The target is a bacterial PIN domain-containing protein, and the sequence used here may represent just one domain of it. The site is a largely helical surface with adjoining loops, where tyrosines, leucines and alanines lie among glutamines and acidic side chains.

Target sequence: MTGLDTNVLVRYLAQDDARQSALATRWIDESLSAARPGFVSLVVLVEVCWVLQRLYAATQDELLQTVEDLLDSAQFMVEQRAVVQAATQRMRSLTGVKVGFADLLIVEVGKSHNCSQIMTFDKAAARSAGMTLLS

The starting design is a 92-residue minibinder: MSVRDMTVKELKKYFKELVKKAKKKGEDIAYLEDVLDELFNGKGKGLFAISVDEEDEELSSEEYAKKIAKKTGRKNPVADLTKYMFIAKILQ

Predicted complex (target, then binder):
């Protein structure tokens, strides 16, 4: 099983570099399948979201849709898929609330390790993602 | 409006306008035109041509991506919708 680095996945999703995006697309489409998926770690997933936001002004809704596409693809195996899926489901249930996917993922990963709370200085994350304000 | 909320007719019009504007600004978008041709027509011909049968124009973008994926043997039609989304951001 082969893991993907952030830049390979970004080139594939964003199609932003003629040479590297073509290489990434060909390799993913020809080499990855349900029988032989590409591994996407939590570190890569978060970094992809950050890159797409910083470079292409992806909104949190667009990032949510991108993560859901990765979860629904037979070509990718996402690390702790159930935890990631729980984070996406929580984000959708919080329509109209300003909360980031990464904040929800931090909480869900913490829950998977029996954390009773996640400490933060961010008032919005405390209110919206269920973190505990350190004040 | 998200590309995922568009019919094929709307998507065709939207990308034709974006490509026209990018070319007017003198941007080198030959690669993106090839990708759009592949996404719309299943296999790139080296020239961008958004050609969609009239019967398909009322399909949703998702229904159409699935149809093209089935026609061409592409394994992940959902990732194609993500490509549309970011190509639109690049061309704006």
């Amino acid at each position: 099983m082969t893991g993907l680095d952030t830049n390979v996945l970004v080139r594939y999703l964003a199609q932003d570099d003629a040479r590297q995006s073509a290489l990434a697309t060909r390799w993913i489409d020809e080499s990855l399948s349900a029988a032989r998926p590409g591994f996407v770690s939590l570190v890569v997933l978060v970094e992809v979201c950050w890159v797409l936001q910083r470079l292409y002004a992806a909104t949190q809704d667009e990032l949510l849709q991108t993560v859901e596409d990765l979860l629904d693809s037979a070509q990718f195996m996402v690390e702790q898929r159930a935890v990631v899926q729980a984070a996406t489901q929580r984000m959708r249930s919080l329509t109209g609330v300003k909360v980031g996917f990464a904040d929800l993922l931090i909480v869900e990963v913490g829950k998977s390790h029996n954390c009773s709370q996640i400490m933060t200085f961010d008032k919005a994350a405390a209110r919206s993602a269920g973190m505990t304000l350190l004040s | 409006m998200s590309v995922r909320d568009m019919t094929v007719k709307e998507l065709k019009k939207y990308f034709k306008e974006l490509v026209k504007k990018a070319k007017k600004k003198g941007e080198d978008i030959a690669y993106l035109e090839d990708v759009l041709d592949e996404l719309f027509n299943g296999k790139g011909k080296g020239l961008f041509a958004i050609s969609v049968d009239e019967e398909d124009e009322e399909l949703s973008s998702e229904e159409y991506a699935k149809k093209i994926a089935k026609k061409t043997g592409r394994k992940n039609p959902v990732a194609d919708l993500t490509k549309y989304m970011f190509i639109a951001k690049i061309l704006q």

Every structure and binding outcome described here comes from prediction, and none has been measured.

The binder lays its fourth helix across the site, while its second helix meets the region around target Gln15. Each variant is made from the current lead, initially the starting design, and compared with it.

We begin with arginine in place of Val78, a residue in the binder's fourth helix that rests against target Asp69. The variant is predicted to bind better and becomes the current lead. Arg78 keeps that contact and forms salt bridges with target Asp69 and Asp72, so the gain probably comes from bringing a positive charge to an acidic patch.

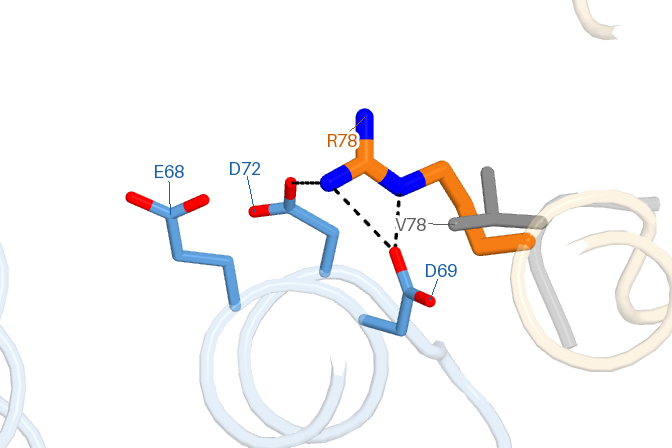
Arginine in place of binder Val78 near target Glu68, Asp69 and Asp72, with the old side chain gray, the new one orange and target residues blue. Each close-up shows one of several predicted models, with close polar atoms joined by dashes; the text goes by what most predictions agree on, which may be fewer bonds.

On the same helix, the next variant has methionine in place of Ala79 and serine in place of Lys83. Both original residues touch target Tyr12, and the lysine also lies against target Gln15. Predicted affinity is far lower, and the binder cannot be placed reliably. Methionine may crowd the tyrosine, or serine may be too short to replace the lysine's packing.

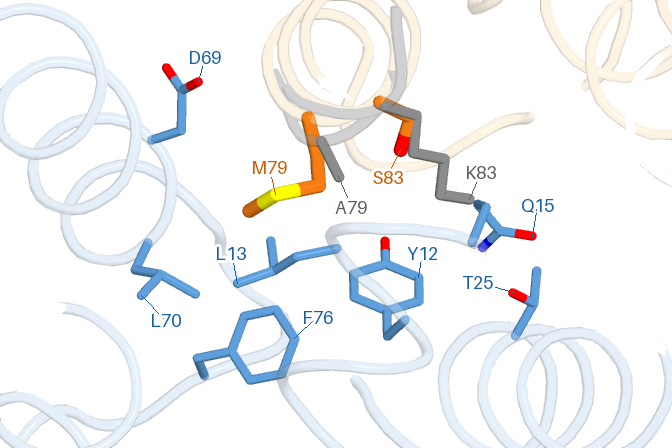
Methionine in place of binder Ala79 and serine in place of Lys83, with target residues including Tyr12, Leu13 and Gln15.

Now take lysine in place of Arg4 with glutamate in place of Ala79. From a loop near the binder's N terminus, Arg4 hydrogen-bonds to target Gln65 and pairs with target Asp69, while Ala79 sits against target Tyr12. The calculation strongly disfavors this variant and yields no trustworthy complex. Lysine preserves the charge but perhaps not the hydrogen-bonding geometry, and a carboxylate could be costly to bury beside an aromatic ring.

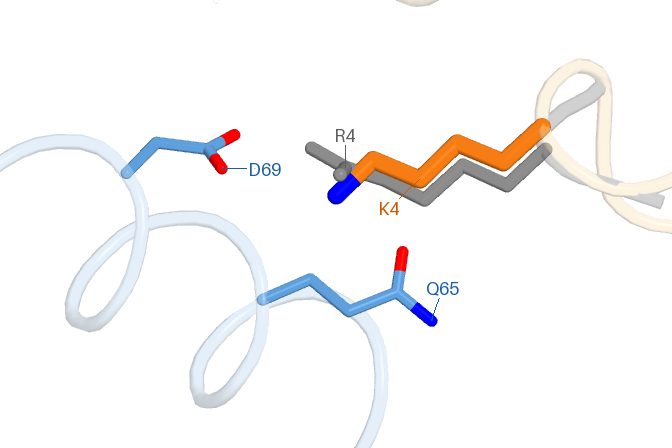
Lysine in place of binder Arg4, overlaid on the earlier design's pose, beside target Gln65 and Asp69.

Lysine in place of the binder's Glu62 reverses a charge on the third helix, at a position with no persistent target contact. Predicted affinity is essentially unchanged, and the edit is not kept. The lysine finds no steady partner either, which likely explains the indifference.

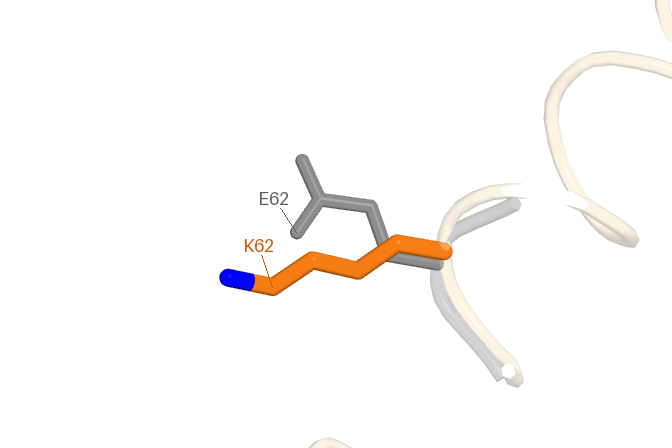
Lysine in place of binder Glu62, with no target residue near enough to draw.

Another variant combines lysine in place of Arg4 with leucine in place of Lys83. The arginine engages target Gln65 and Asp69, and Lys83 lies along target Tyr12 and Gln15. The pair is predicted to be very damaging, leaving the binding mode uncertain. Each position has now appeared in two strongly disfavored variants, but always with a second edit, so the loss cannot be assigned to either.

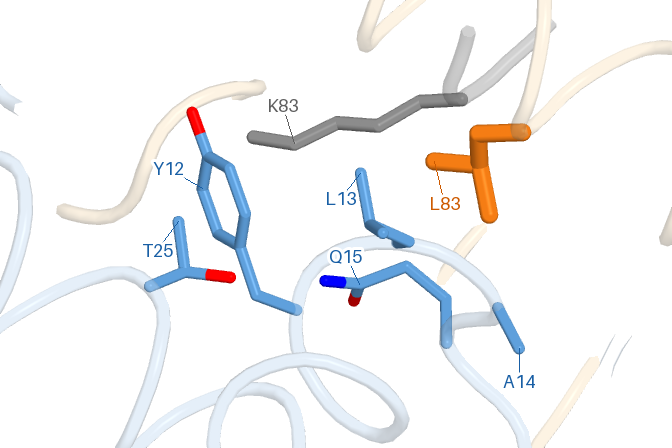
Leucine in place of binder Lys83, with target Tyr12, Leu13, Ala14, Gln15 and Thr25.

Farther along the fourth helix come histidine in place of Met85 and tryptophan in place of Lys89. Both old side chains touch target Glu62; the lysine forms a salt bridge with it and also hydrogen-bonds to the backbone of target Ala57. Predicted affinity decreases sharply. There is no dependable structure to inspect, but loss of the charge pair and a poor fit of rigid rings are both plausible causes.

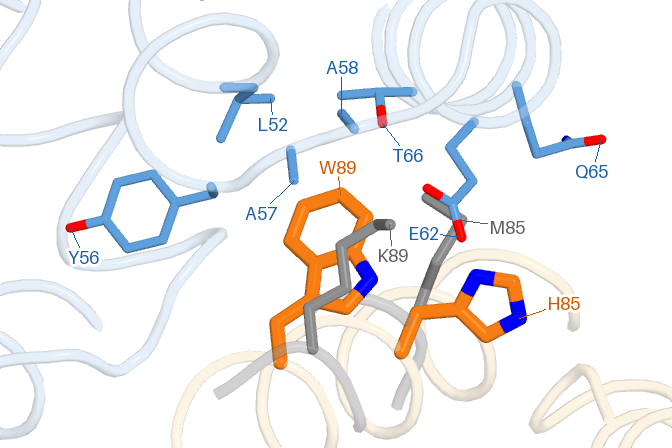
Tryptophan in place of binder Lys89 and histidine in place of Met85, with target residues including Tyr56, Ala57 and Glu62.

Next is glutamate in place of Tyr31, together with arginine in place of Lys89, the partner of target Glu62. Tyr31, on the binder's second helix, spreads over target Gln15, Ala18 and Ser21 and hydrogen-bonds to Gln15 and the backbone of target Ala22. This variant is predicted to bind much worse, with no convincing docked arrangement. Glutamate would struggle to reproduce the ring's packing, although the milder-looking arginine edit may also contribute.

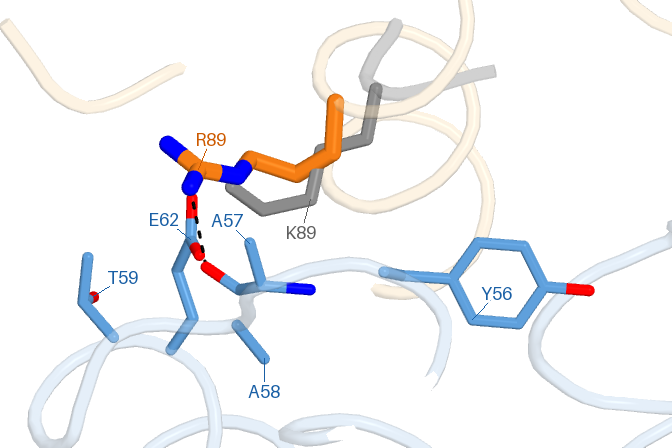
Arginine in place of binder Lys89, with target residues including Tyr56, Ala57 and Glu62.

Tyrosine in place of Arg4 and alanine in place of Arg78 change the binder arginines that pair with target Asp69; the first also contacts target Gln65, and the second target Asp72. Predicted affinity increases, and both edits enter the current lead. Tyr4 lies against Gln65 and Asp69 and hydrogen-bonds to the aspartate, which Ala78 still touches. Nearby, binder Asn76 gains a hydrogen bond to target Tyr12. The salt bridges are evidently dispensable in this combination, perhaps because ring packing and hydrogen bonds compensate, but neither edit can be credited alone.

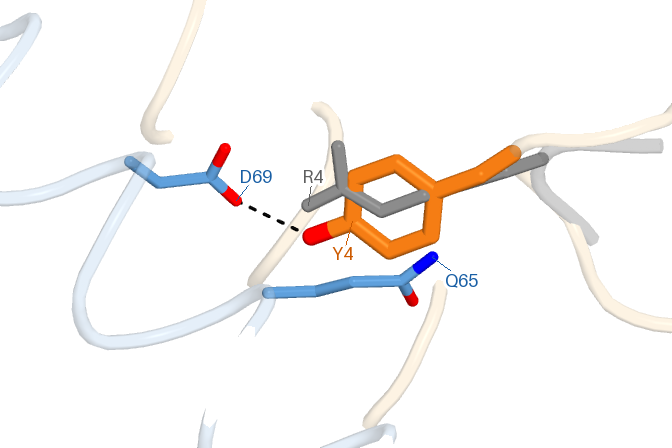
Tyrosine in place of binder Arg4, beside target Gln65 and Asp69.

Toward opposite ends of the fourth helix, we then have proline in place of Ala78 and arginine in place of Ile90. The alanine touches target Asp69, and the isoleucine rests on target Asp16 and Tyr56. The variant is heavily disfavored by the calculation. Pro78 contacts target Asp69 and Asp72, but Arg90 only grazes Asp16 and leaves Tyr56. Binder Asn76 gains contact with target Gln75, while binder Glu38 comes close to target Asp29. Lost hydrophobic packing, repulsion between those acids and proline's constrained backbone could each play a part.

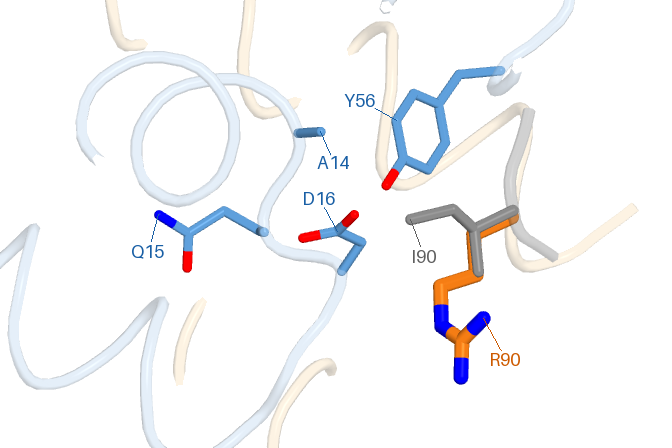
Arginine in place of binder Ile90, with target Ala14, Gln15, Asp16 and Tyr56.

Lysine in place of binder Glu62, away from the interface, returns alongside leucine in place of Met85, which leans on the target's own Glu62. The calculation favors this variant, and it becomes the current lead with both edits. Leu85 keeps the same partner and Lys62 still has none. Since the lysine edit alone made little difference earlier, leucine is the likelier contributor, possibly because it has less flexibility to lose on binding. The contacts themselves do not explain the gain: binder Lys75 loses a hydrogen bond to the backbone of target Leu32, and binder Lys89 loses its packing against target Glu62, though their salt bridge remains.

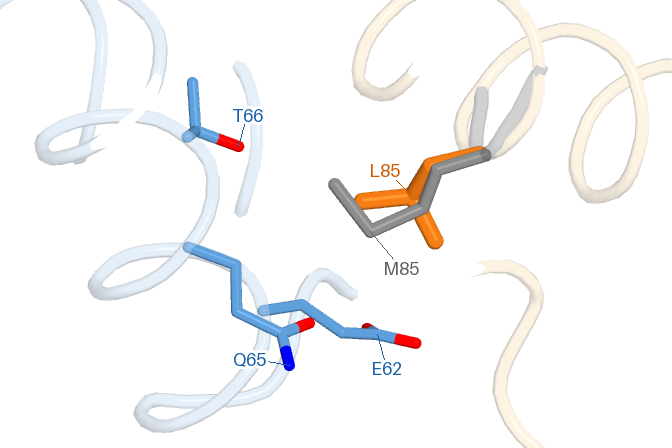
Leucine in place of binder Met85, with target Glu62, Gln65 and Thr66.

Proline in place of Ala78 now appears alone. In the current lead, this alanine near the start of the fourth helix touches target Asp69 and Asp72. Predicted affinity is much lower. The binder shifts, Pro78 meets target Asp72 and Ser73, and binder Asn76 loses its hydrogen bonds to target Tyr12 and Ser73. Proline often suits the start of a helix, but here its ring seems to disturb how the preceding loop meets the target.

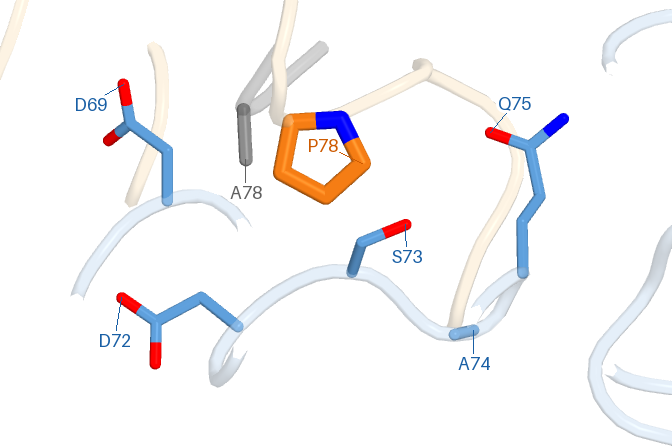
Proline in place of binder Ala78, with target residues including Asp69, Asp72 and Ser73.

The same proline in place of Ala78, beside the target aspartates, is then paired with serine in place of Lys75, a binder loop residue lying against target Gln75. This combination is also predicted to bind far worse. Pro78 retains the alanine's partners, but Ser75 merely brushes target Ala74, and binder Asn76 no longer hydrogen-bonds to target Tyr12, Ser73 or Gln75. Disruption around that asparagine is again a likely cost.

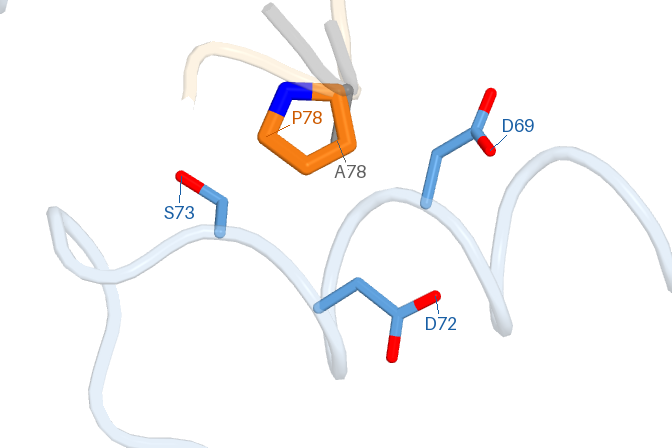
Proline in place of binder Ala78, beside target Asp69, Asp72 and Ser73.

Consider arginine in place of Tyr31 with threonine in place of Lys75. The tyrosine covers target Gln15, Ala18, Ser21 and Ala22, and the lysine touches target Gln75. Predicted affinity decreases greatly, and the binder's position is left unresolved. As with glutamate, a flexible charged side chain may be a poor substitute for the ring, though the loop edit prevents a clean conclusion.

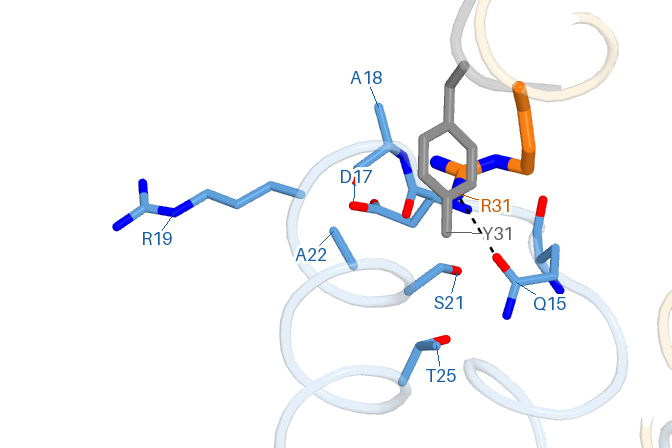
Arginine in place of binder Tyr31, with target residues including Gln15, Ala18, Ser21 and Ala22.

The following variant has methionine in place of Asn76 and asparagine in place of Leu81. From its loop, Asn76 hydrogen-bonds to target Tyr12, Ser73 and Gln75, whereas Leu81 on the fourth helix scarcely reaches target Asp69. The edits are predicted to be severely damaging. Met76 makes only glancing contact with Gln75, and Asn81 stays marginal. Binder Tyr4 also lets go of Asp69, and binder Tyr31 loses its hydrogen bond to target Ala22. Methionine probably cannot sustain the polar network, and replacing the leucine might unsettle the binder's own packing.

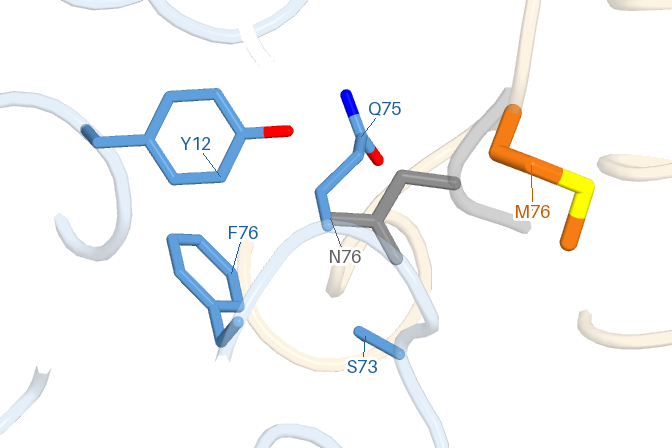
Methionine in place of binder Asn76, with target Tyr12, Ser73, Gln75 and Phe76.

Arginine in place of Tyr4 comes next, with alanine in place of Ser61. The tyrosine contacts target Gln65 and Asp69; the serine, on the binder's third helix, has no lasting target contact. The calculation strongly disfavors the variant and gives no reliable placement. This fits a useful role for Tyr4, but arginine was compatible with earlier designs, so its effect may depend on the residue at binder position 78, and the serine edit cannot be dismissed.

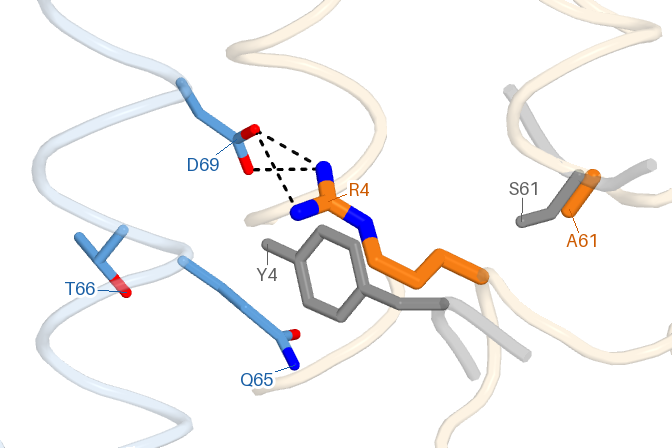
Arginine in place of binder Tyr4 and alanine in place of Ser61, with target Gln65, Thr66 and Asp69.

Arginine in place of Ile90, this time by itself, changes the side chain resting on target Asp16 and Tyr56. The variant is predicted to bind worse. Arg90 contacts Asp16 and hydrogen-bonds to its backbone, but gives up Tyr56. Packing is also lost between binder Ile87 and target Gln15, and between binder Tyr31 and target Ala22, while binder Lys89 regains it with target Glu62. The new contacts apparently do not repay the lost ones.

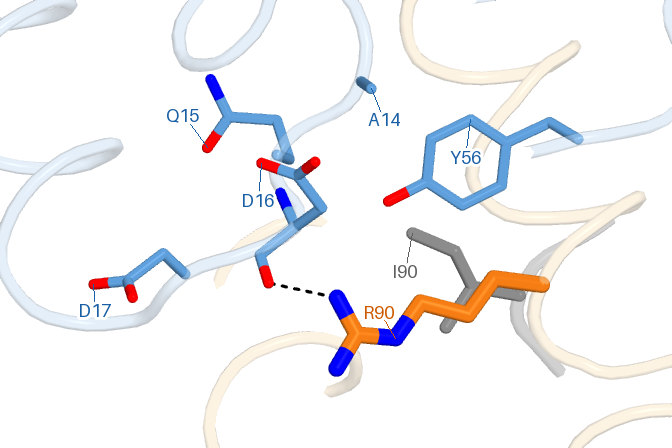
Arginine in place of binder Ile90, with target residues including Gln15, Asp16 and Tyr56.

Leucine in place of Glu57, a binder loop residue without a steady target partner, is combined with methionine in place of Leu85, which touches target Glu62. Predicted affinity is far lower. Leu57 stays unengaged and Met85 keeps the glutamate contact. Binder Lys83 picks up target Leu13, but binder Tyr31 loses target Ala22 and binder Leu32 loses target Gln15, suggesting a loosened second helix. The result agrees with a preference for leucine at binder position 85 without isolating it.

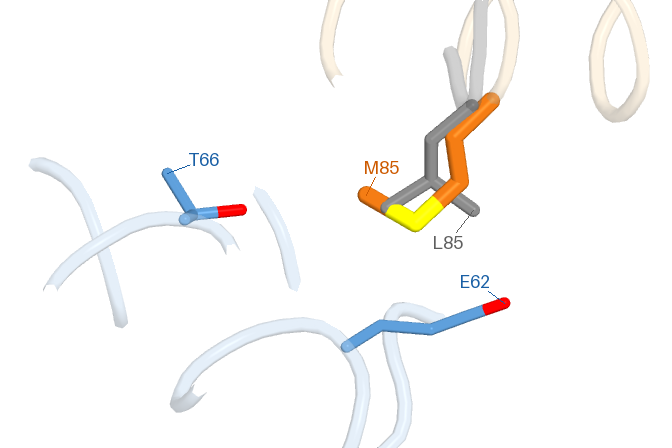
Methionine in place of binder Leu85, beside target Glu62 and Thr66.

In the loop before the fourth helix, leucine in place of Lys75 changes the residue lying against target Gln75. This single edit is predicted to be very damaging. Leu75 settles against target Ala74 instead, and binder Asn76 loses its hydrogen bond to target Tyr12. The long, unbranched lysine may help hold the loop where the asparagine can reach its partners.

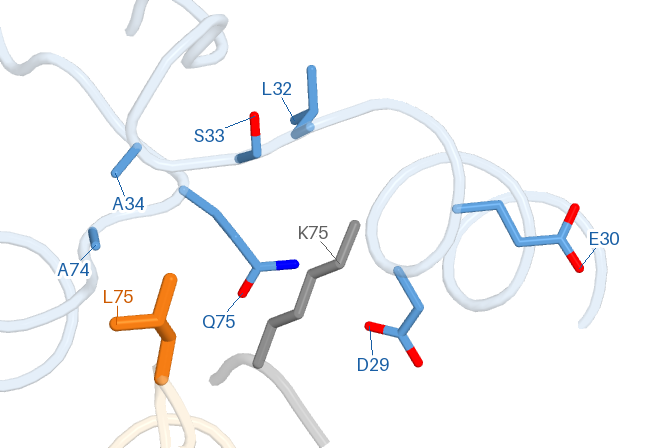
Leucine in place of binder Lys75, with target residues including Leu32, Ser33, Ala74 and Gln75.

Methionine in place of Ala78 lengthens the binder side chain facing target Asp69 and Asp72. The variant is predicted to bind much worse. Met78 touches Asp69 but not Asp72, a modest change that hardly explains so large a loss. Size alone is an unlikely reason, given that arginine was favored over valine here; perhaps bulk beside these carboxylates is costly unless it brings a complementary charge.

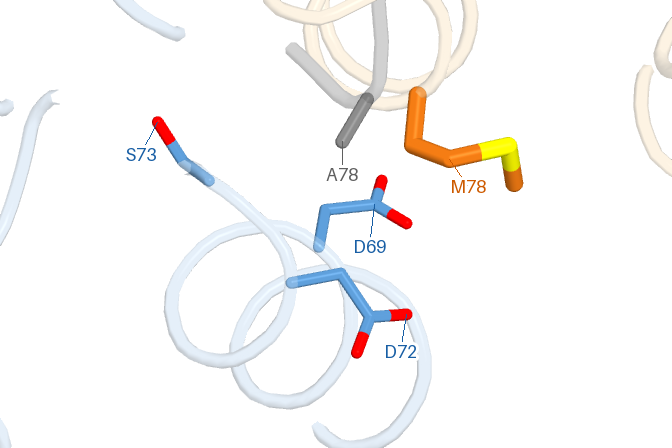
Methionine in place of binder Ala78, with target Asp69, Asp72 and Ser73.

The best design overall is therefore the one with tyrosine in place of Arg4, lysine in place of Glu62, alanine in place of Val78 and leucine in place of Met85. It is predicted to bind far better than the starting design, and its interface is modelled with confidence.

Final sequence: MSVYDMTVKELKKYFKELVKKAKKKGEDIAYLEDVLDELFNGKGKGLFAISVDEEDEELSSKEYAKKIAKKTGRKNPAADLTKYLFIAKILQ

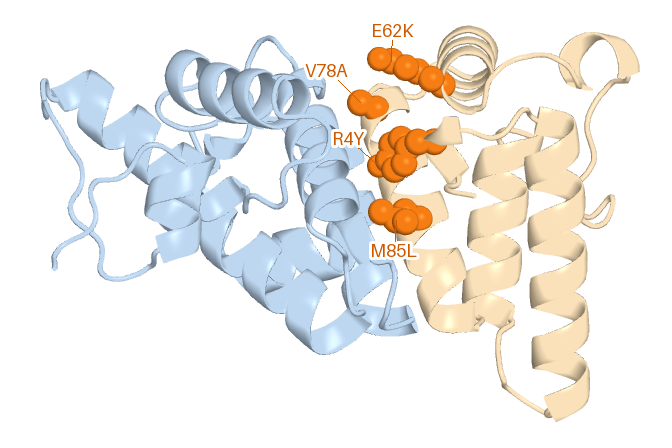
The whole final complex, with the target pale blue, the binder pale orange and the side chains that differ from the start as orange spheres.

For this target, the predictions favor a helix packed along the site, with hydrogen-bonding side chains around it. In the modelled complex, binder Phe86 sits among target Ala14, Leu52, Tyr56 and Ala58, binder Thr82 hydrogen-bonds to target Asp69, and binder Leu32, Val35 and Ile87 gather around target Gln15. Those binder positions were never edited, so their importance is inferred from the structure alone. Among the edited positions, the predictions favor hydrophobic Ile90 against target Tyr56, lysine at 75 beside target Gln75, probably leucine at 85, and the combination of Tyr4 with a small Ala78 at target Asp69.

With less certainty, because the evidence comes from paired edits, they also favor keeping the binder's aromatic Tyr31, small Ala79, long Lys83, positively charged Lys89 and polar Asn76, whose hydrogen bonds disappear in several disfavored variants. They argue against proline or methionine at binder position 78, leucine at 75 and arginine at 90. Positive charge can raise predicted affinity beside target Asp69 and Asp72, but across this acidic site the calculation more consistently favors preserving close packing and the loop's hydrogen bonds.